# Nanobody variants against a LysR family transcriptional regulator

The starting design is a 121-residue nanobody that sits on a mostly helical face of its target, a LysR family transcriptional regulator.

Starting design: EVQLVESGGGLVQPGGSLRLSCAASGFYSLYTAMSWVRQAPGKGLEWVATIIPKLFSTDYVDSVKGRFTISRDNAKKSLYLQMNSLRAEDTAVYYCAKPRGPQDEGDIPYRGQGTLVTVSS

Target: MEHKLSLDEFDALEQVSTLKKGAKPSACVNRNAKRLSGIKLIAFRRDGGLELTDNGRQFLFIKQCLDGLRTLADGGSHSLPSAVAQFLARKSHIEAANEPGQWQITERGRESLAESASQA

Predicted complex (target, then binder):
């Protein structure tokens, strides 16, 4: 059974995704690094720095998709990161809103979001 | 380490059904895309279906839509492919796969040993 990540752990994962080579990790990253590495969402590079694994990148991307769907469900229409929008649109979870560059959730997206919440 | 073990292949007549299973371990799977791919004799790999459990998202190659159903048991970390109305052209070795990302269903750095499905009268 896979454990749910805390908000602190999600924050750490996201911070690793933007960590530039040679930069020092934040305190948030440091306190979560052992656990995230233990469940193989991050790994150490040969130079000792931190990076996402493939599994970590997939995890973060899907989390961003869910967050995007939640935002749209709560607020009508909104912009989304391009990769997230293209993916969700291809899956028919969102559609273009009237305003250029904005998206709105479809009924399929609402069903997916509701069923995701019931999976525990 | 990622481990994927397929089972359930066999010989079946056209119009018949089979259910393939894949035991998966060694990765955080709830947020991960999982796929079935197949390789017919003398041909390259063909993507068949993908599921993303957390999004309840399934996709299929057109040739199997309506006949095949991909599913996942999250508690058991098992991936399934229910194959109905089988045709001779479905004959292939079927592989359970973990694609590199949900946007790149054809990039499959991890796959199991495969299970042979033969559809023949």
């Amino acid at each position: 059974m896979e454990h749910k990540l805390s908000l602190d752990e999600f924050d750490a994962l996201e911070q690793v995704s933007t960590l530039k080579k040679g930069a020092k990790p934040s305190a948030c990253v440091n306190r979560n690094a052992k656990r995230l590495s233990g469940i193989k969402l991050i790994a150490f590079r040969r130079d000792g720095g931190l990076e996402l694994t493939d599994n970590g990148r997939q995890f973060l991307f899907i989390k961003q998709c869910l967050d995007g769907l939640r935002t749209l469900a709560d607020g009508g229409s909104h912009s989304l990161p391009s990769a997230v929008a293209q993916f969700l649109a291809r899956k028919s979870h969102i559609e273009a809103a009237n305003e250029p560059g904005q998206w709105q959730i479809t009924e399929r997206g609402r069903e997916s979001l509701a069923e995701s919440a019931s999976q525990a | 380490e990622v481990q994927l073990v397929e089972s359930g292949g066999g010989l079946v007549q056209p119009g018949g059904s089979l259910r393939l299973s894949c035991a998966a371990s060694g990765f955080y799977s709830l947020y991960t895309a999982m796929s079935w791919v197949r390789q017919a004799p003398g041909k390259g790999l063909e993507w068949v279906a993908t599921i993303i459990p957390k999004l309840f998202s399934t996709d299929y190659v057109d040739s199997v839509k309506g006949r095949f159903t991909i599913s996942r048991d999250n508690a058991k970390k098992s991936l399934y492919l229910q194959m109905n109305s089988l045709r001779a052209e479905d004959t292939a070795v079927y592989y359970c796969a973990k694609p590199r990302g949900p946007q790149d269903e054809g990039d499959i750095p991890y796959r199991g040993q495969g299970t042979l499905v033969t559809v023949s009268s």

Every structure and outcome here is computed, and none has been tested experimentally. Numbering runs sequentially along each chain and follows no antibody scheme.

The binder's CDR1 lies against target E2, L41, F59 and I62. CDR2 covers a hydrophobic patch formed by target I62, C65, L66 and F87. CDR3 crosses target Q58 and F61 and forms salt bridges with target D54 and K91. Each step is compared with the working design, the best so far, which changes only when substitutions are explicitly kept.

## Step 1: P to L at position 109

Binder P109, in CDR3, has no consistent contact with the target. The substitution is predicted to be advantageous and is kept. L109 rests against target D54, probably helped by its longer reach. CDR1 also rearranges: binder F27 settles onto target H3, L41 and N55, while binder Y28 gives up contacts.

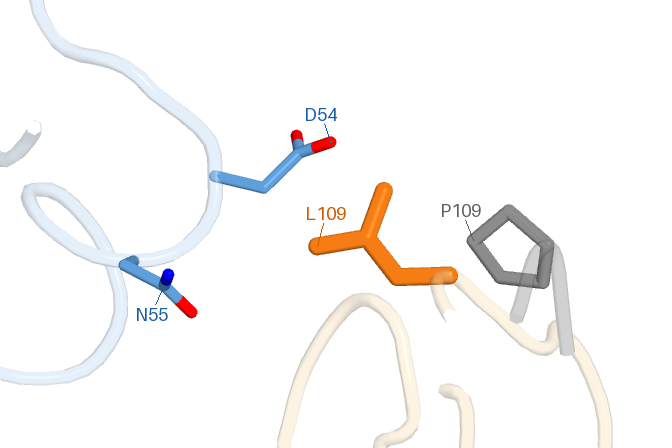
P to L at position 109 near target D54 and N55, with the old side chain gray, the new one orange and target residues blue. These views use one predicted model apiece and draw its polar contacts as dashes; the text follows the consensus of the predictions, so the two can differ.

## Step 2: L to R at position 55, S to Y at position 57

In CDR2, L55 lies among target I62, C65, L66 and F87, while S57 grazes target K91. The variant is predicted to bind far worse, and no reliable pose emerges. Placing a charge in a hydrophobic patch is a likely cause, though the bulky tyrosine may contribute.

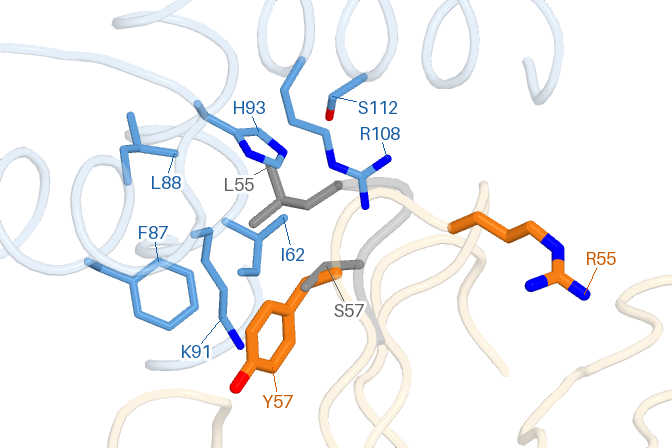
L to R at position 55 and S to Y at position 57, overlaid on the earlier pose near target I62, F87 and K91.

## Step 3: D to E at position 59, P to S at position 99

Binder D59 forms a salt bridge with target K91, and the backbone of binder P99 hydrogen-bonds to target Q58. The pair is predicted to be damaging. Both interactions survive, and E59 adds packing against target K91, so the contacts do not explain the result.

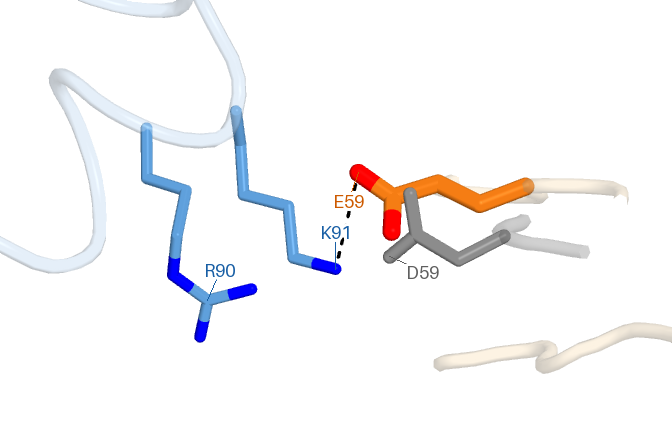
D to E at position 59, beside target R90 and K91.

## Step 4: S to W at position 29, A to Y at position 33

In CDR1, S29 touches target F59, and the A33 backbone bonds to target Q58. Predicted binding is worse. The W29 backbone bonds to target E2, and Y33 reaches target Q58, I62 and F87. Binder Y28 gains contacts while F27 loses them, suggesting that the added bulk displaces the loop.

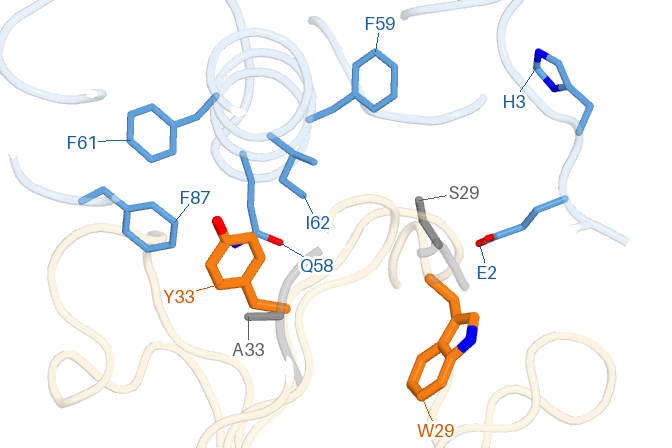
S to W at position 29 and A to Y at position 33, with target E2, Q58, I62 and F87.

## Step 5: Y to E at position 31, K to S at position 54

Binder Y31 lies against target F10, F59, I62 and K63, and binder K54 against target L66 and S116. This variant is predicted to bind worse. E31 sits near the like charge of target E2, and S54 makes only faint contact. Repulsion and lost packing may both matter.

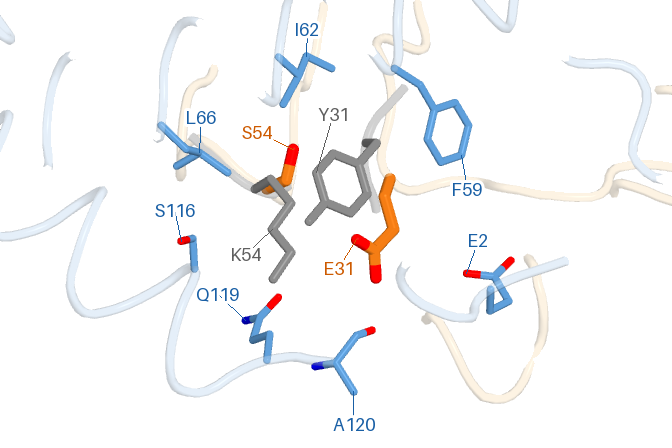
Y to E at position 31 and K to S at position 54, with target E2, F59, L66 and S116.

## Step 6: Y to F at position 28, Y to D at position 31

Binder Y28 only brushes the target's N-terminus, whereas Y31 covers the surface around target F59. Together the substitutions are predicted to be damaging. F28 stays peripheral, and D31 scarcely reaches target I62 and Q119. Losing the ring at position 31 seems the likelier cost.

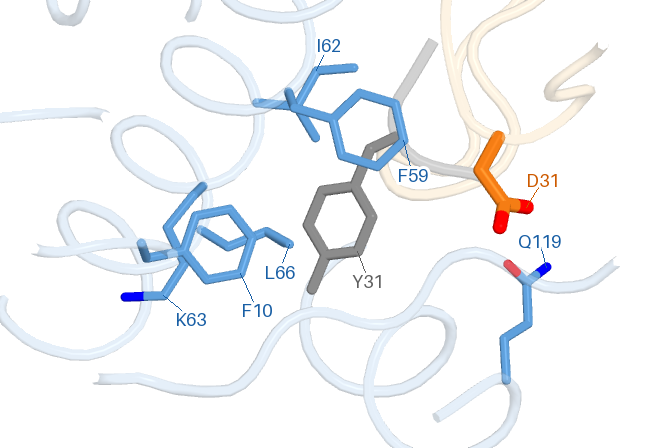
Y to D at position 31, with target F10, F59, I62 and K63.

## Step 7: K to Q at position 54, L to A at position 109

Binder K54 touches target L66 and hydrogen-bonds to the backbone of target S116, while binder L109 meets target D54. The prediction is for worse binding. Q54 moves to target I62, and A109 hardly reaches target D54. Either loss of contact could be responsible.

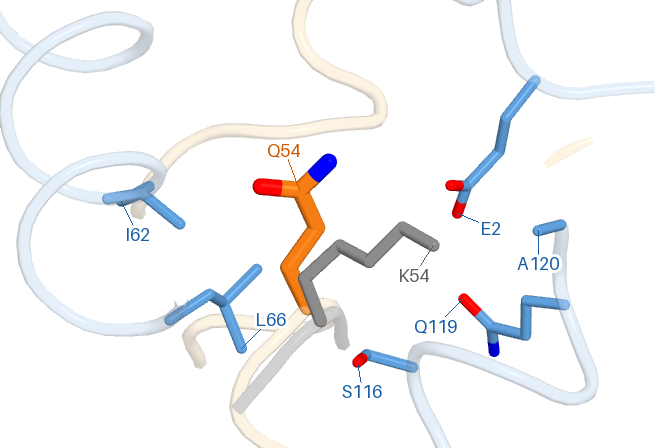
K to Q at position 54, near target I62, L66 and S116.

## Step 8: Y to R at position 31, R to K at position 100

Binder Y31 packs around target F59, and binder R100 forms a salt bridge with target D54. The variant is predicted to bind worse. R31 makes only glancing contacts. K100 keeps the backbone bond to target Q58 but loses the bridge, so positive charge alone appears insufficient there.

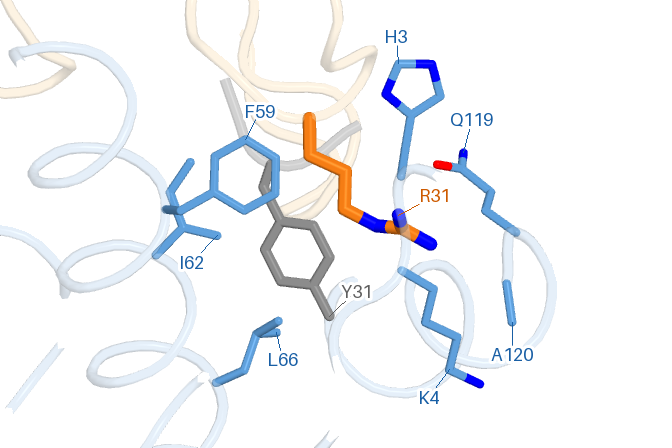
Y to R at position 31, with target H3, K4, I62 and Q119.

## Step 9: L to V at position 30, K to P at position 98

Binder L30 touches target E2 and Q119, and binder K98 hydrogen-bonds to target N55. These substitutions are predicted to be damaging. V30 only skims target Q119, and P98 makes no lasting contact. Binder R100 also loses its backbone bond to target Q58, perhaps because proline distorts CDR3.

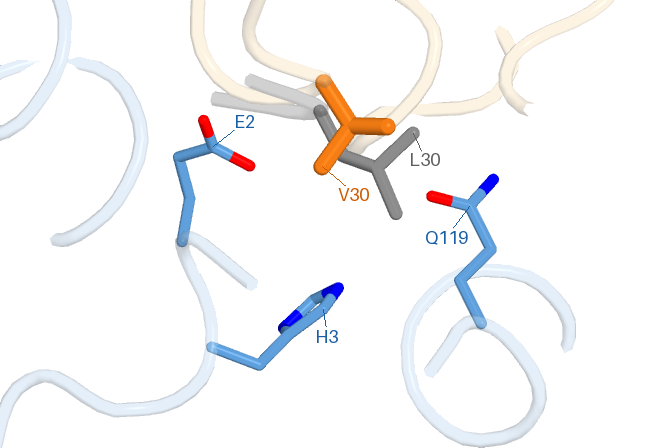
L to V at position 30, near target E2, H3 and Q119.

## Step 10: K to Q at position 54

Binder K54, which contacts target L66 and S116, now changes alone. The result is predicted to bind worse. Q54 again shifts to target I62, and binder F27 slips off target L41, N55 and F59. Lysine's longer chain probably spans this site better, and its loss could be enough to account for step 7.

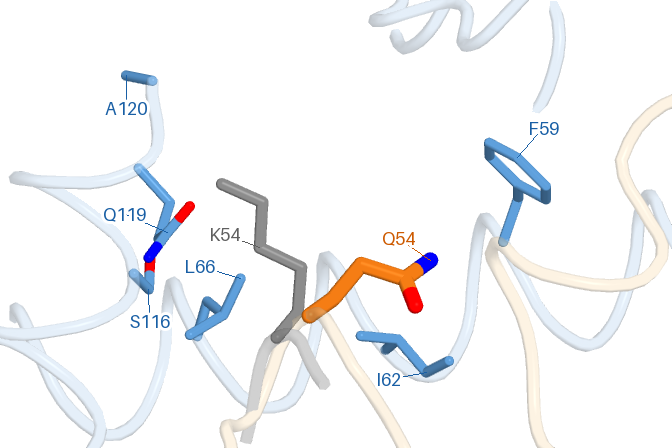
K to Q at position 54, with target F59, I62, L66 and S116.

## Step 11: F to S at position 27, R to Y at position 100

Binder F27 nestles among target H3, L41, N55 and F59, while binder R100 pairs with target D54. The change is predicted to be damaging. S27 merely brushes target M1 and H3, and Y100 retains only the backbone bond to target Q58. Lost aromatic packing and the missing salt bridge are both plausible causes.

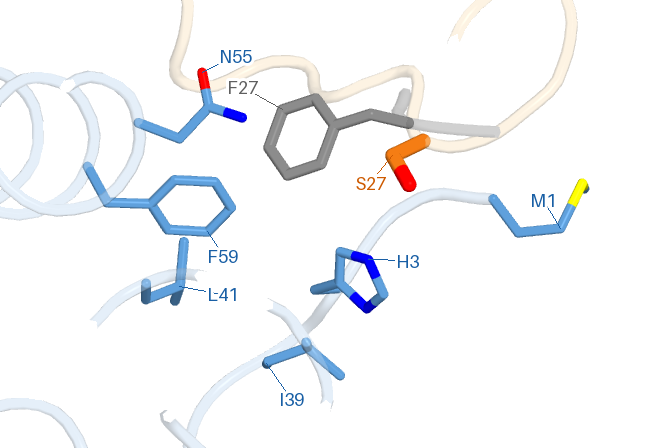
F to S at position 27, with target H3, L41, N55 and F59.

## Step 12: F to N at position 56, S to D at position 57

Binder F56 rests on target S112 and E115, and S57 lightly touches target K91. The pair is predicted to be tolerated, with binding about unchanged, and is not kept. N56 still meets target E115, while D57 forms salt bridges with target K91 and R108 and a hydrogen bond with target H93. The cost of stripping water from these charges may offset the gain.

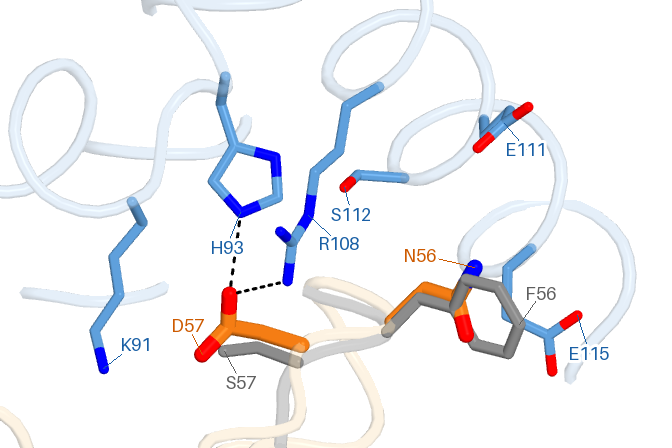
F to N at position 56 and S to D at position 57, with target K91, H93, R108 and E115.

## Step 13: L to A at position 30, I to F at position 52

Binder L30 contacts target E2 and Q119, and binder I52 sits on target I62 and F87. Binding is predicted to be far worse. A30 barely reaches target E2, F52 lies against target F87 and K91, and the whole pose shifts. The ring may be too large for this site, though its effect is not isolated.

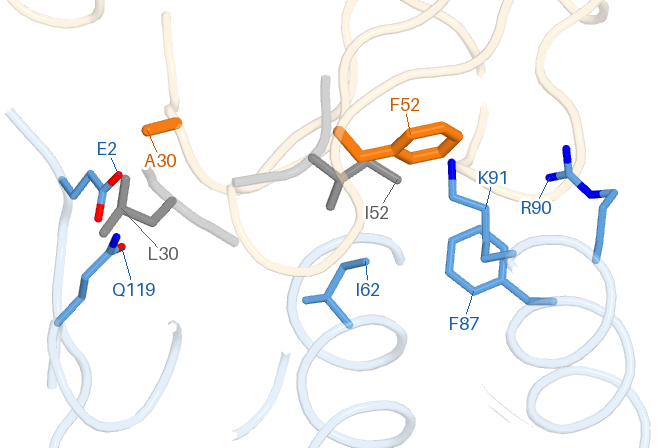
L to A at position 30 and I to F at position 52, with target E2, I62, F87 and K91.

## Step 14: L to T at position 30, S to I at position 57

Binder L30 leans on target E2 and Q119, while S57 has little contact beyond a brush with target K91. The variant is predicted to bind better and becomes the working design. T30 hydrogen-bonds to target E2 through side chain and backbone, and I57 packs against target F87, K91 and H93. A hydroxyl suits the carboxylate and isoleucine extends the hydrophobic contact, so either may help.

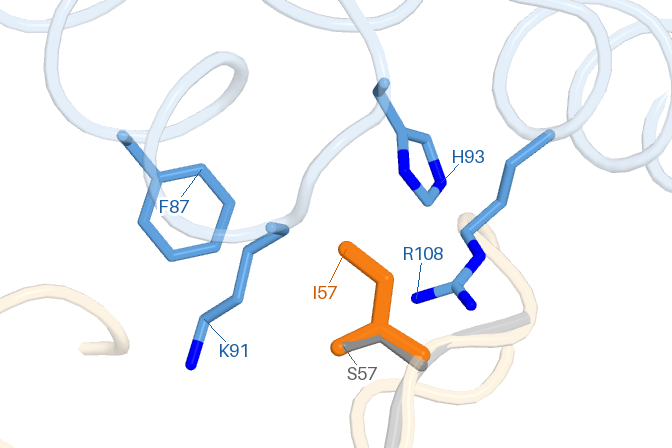
S to I at position 57, with target F87, K91, H93 and R108.

## Step 15: T to S at position 32, E to D at position 105

Binder T32 touches target Q58 and F59, and binder E105 forms a salt bridge with target K91. Shortening both is predicted to be tolerated, with no clear change, and neither is kept. S32 makes only light contact and D105 loses the bridge, which suggests that this bridge is dispensable.

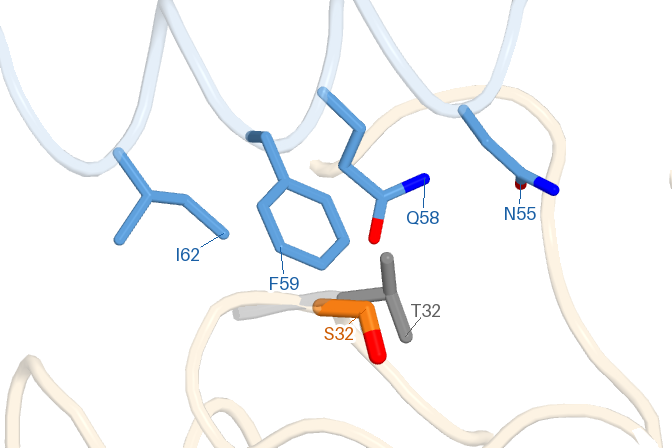
T to S at position 32, near target Q58, F59 and I62.

## Step 16: Y to L at position 28, T to L at position 32

Binder Y28 skims target M1, E2 and H3, while T32 rests on target Q58 and F59. The substitutions are predicted to be advantageous, and both are kept. L28 has no stable contact, whereas L32 covers target N55 as well as Q58 and F59. Fuller packing at position 32 is a plausible reason, but neither substitution is tested alone.

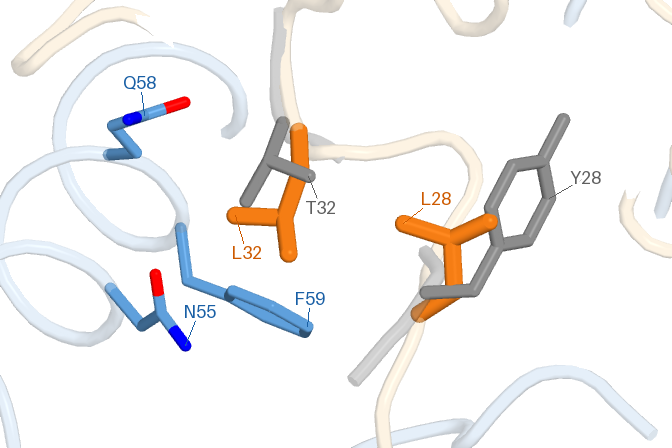
Y to L at position 28 and T to L at position 32, with target N55, Q58 and F59.

## Step 17: Y to L at position 31, L to K at position 109

Binder Y31 lies on target F10, F59 and I62, and binder L109 on target D54. This variant is predicted to bind far worse. K109 keeps the packing and adds a salt bridge with target D54, but L31 only grazes target E2. Hydrophobicity alone seems unable to replace the tyrosine.

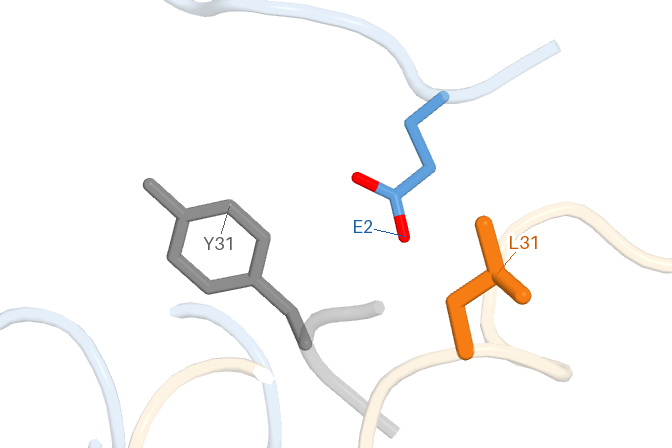
Y to L at position 31 near target E2, with the earlier binder overlaid on the new pose.

## Step 18: K to I at position 54, L to E at position 55

Binder K54 and L55 both contact target I62 and L66, and L55 also reaches target C65. The pair is predicted to be severely damaging, and the binder cannot be placed with confidence. As in step 2, a charge facing the hydrophobic patch is a likely cause, though losing the lysine may add to it.

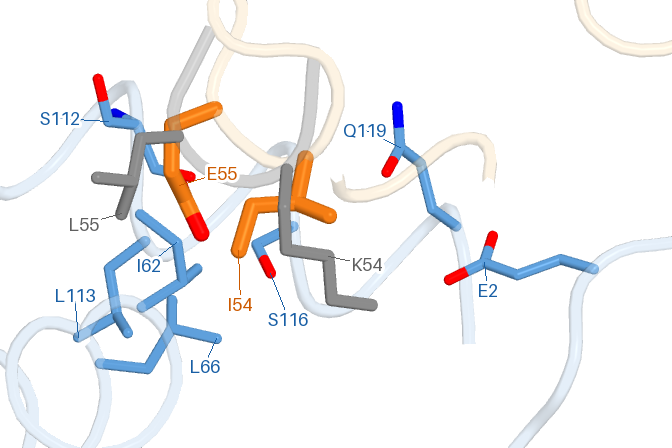
K to I at position 54 and L to E at position 55, overlaid on the earlier pose near target I62, L66 and S112.

## The final design

The best design is the one from step 16, carrying L28, T30, L32, I57 and L109. It is predicted to bind far better than the start, with moderate confidence in the modelled interface.

Final design: EVQLVESGGGLVQPGGSLRLSCAASGFLSTYLAMSWVRQAPGKGLEWVATIIPKLFITDYVDSVKGRFTISRDNAKKSLYLQMNSLRAEDTAVYYCAKPRGPQDEGDILYRGQGTLVTVSS

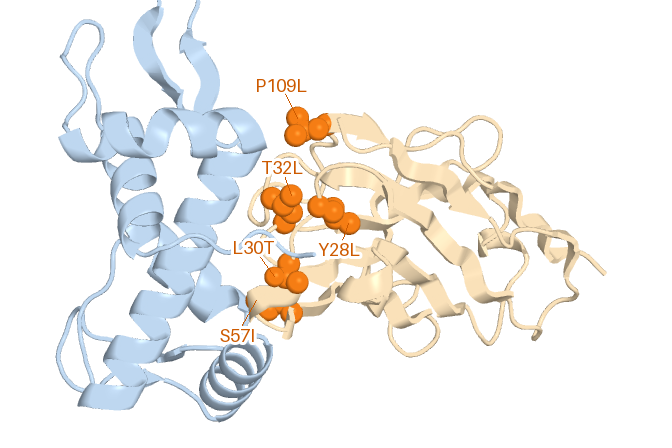
The final complex, with the target pale blue, the binder pale orange and side chains that differ from the start as orange spheres.

## What the predictions favor

In CDR1, the predictions favor aromatic F27 and Y31 around target F59. Every variant that replaces Y31 fares worse, although each carries another substitution. In CDR2, they favor aliphatic I52 and L55 on the patch formed by target I62, L66 and F87, with the long chain of binder K54 alongside. In CDR3, they favor R100 and L109 against target D54, with backbone hydrogen bonds to target Q58 preserved.

Paired substitutions also support a small hydrogen-bonding residue at binder position 30 and aliphatic side chains at positions 32 and 57. Positions 28 and 105 appear less demanding.

The changes to avoid appear to be charge at binder position 55, loss of the ring at 31, glutamine at 54, proline at 98 and large rings at 29, 33 or 52. New salt bridges bring no net predicted gain in the variants that form them, and the predictions lean instead toward close hydrophobic packing.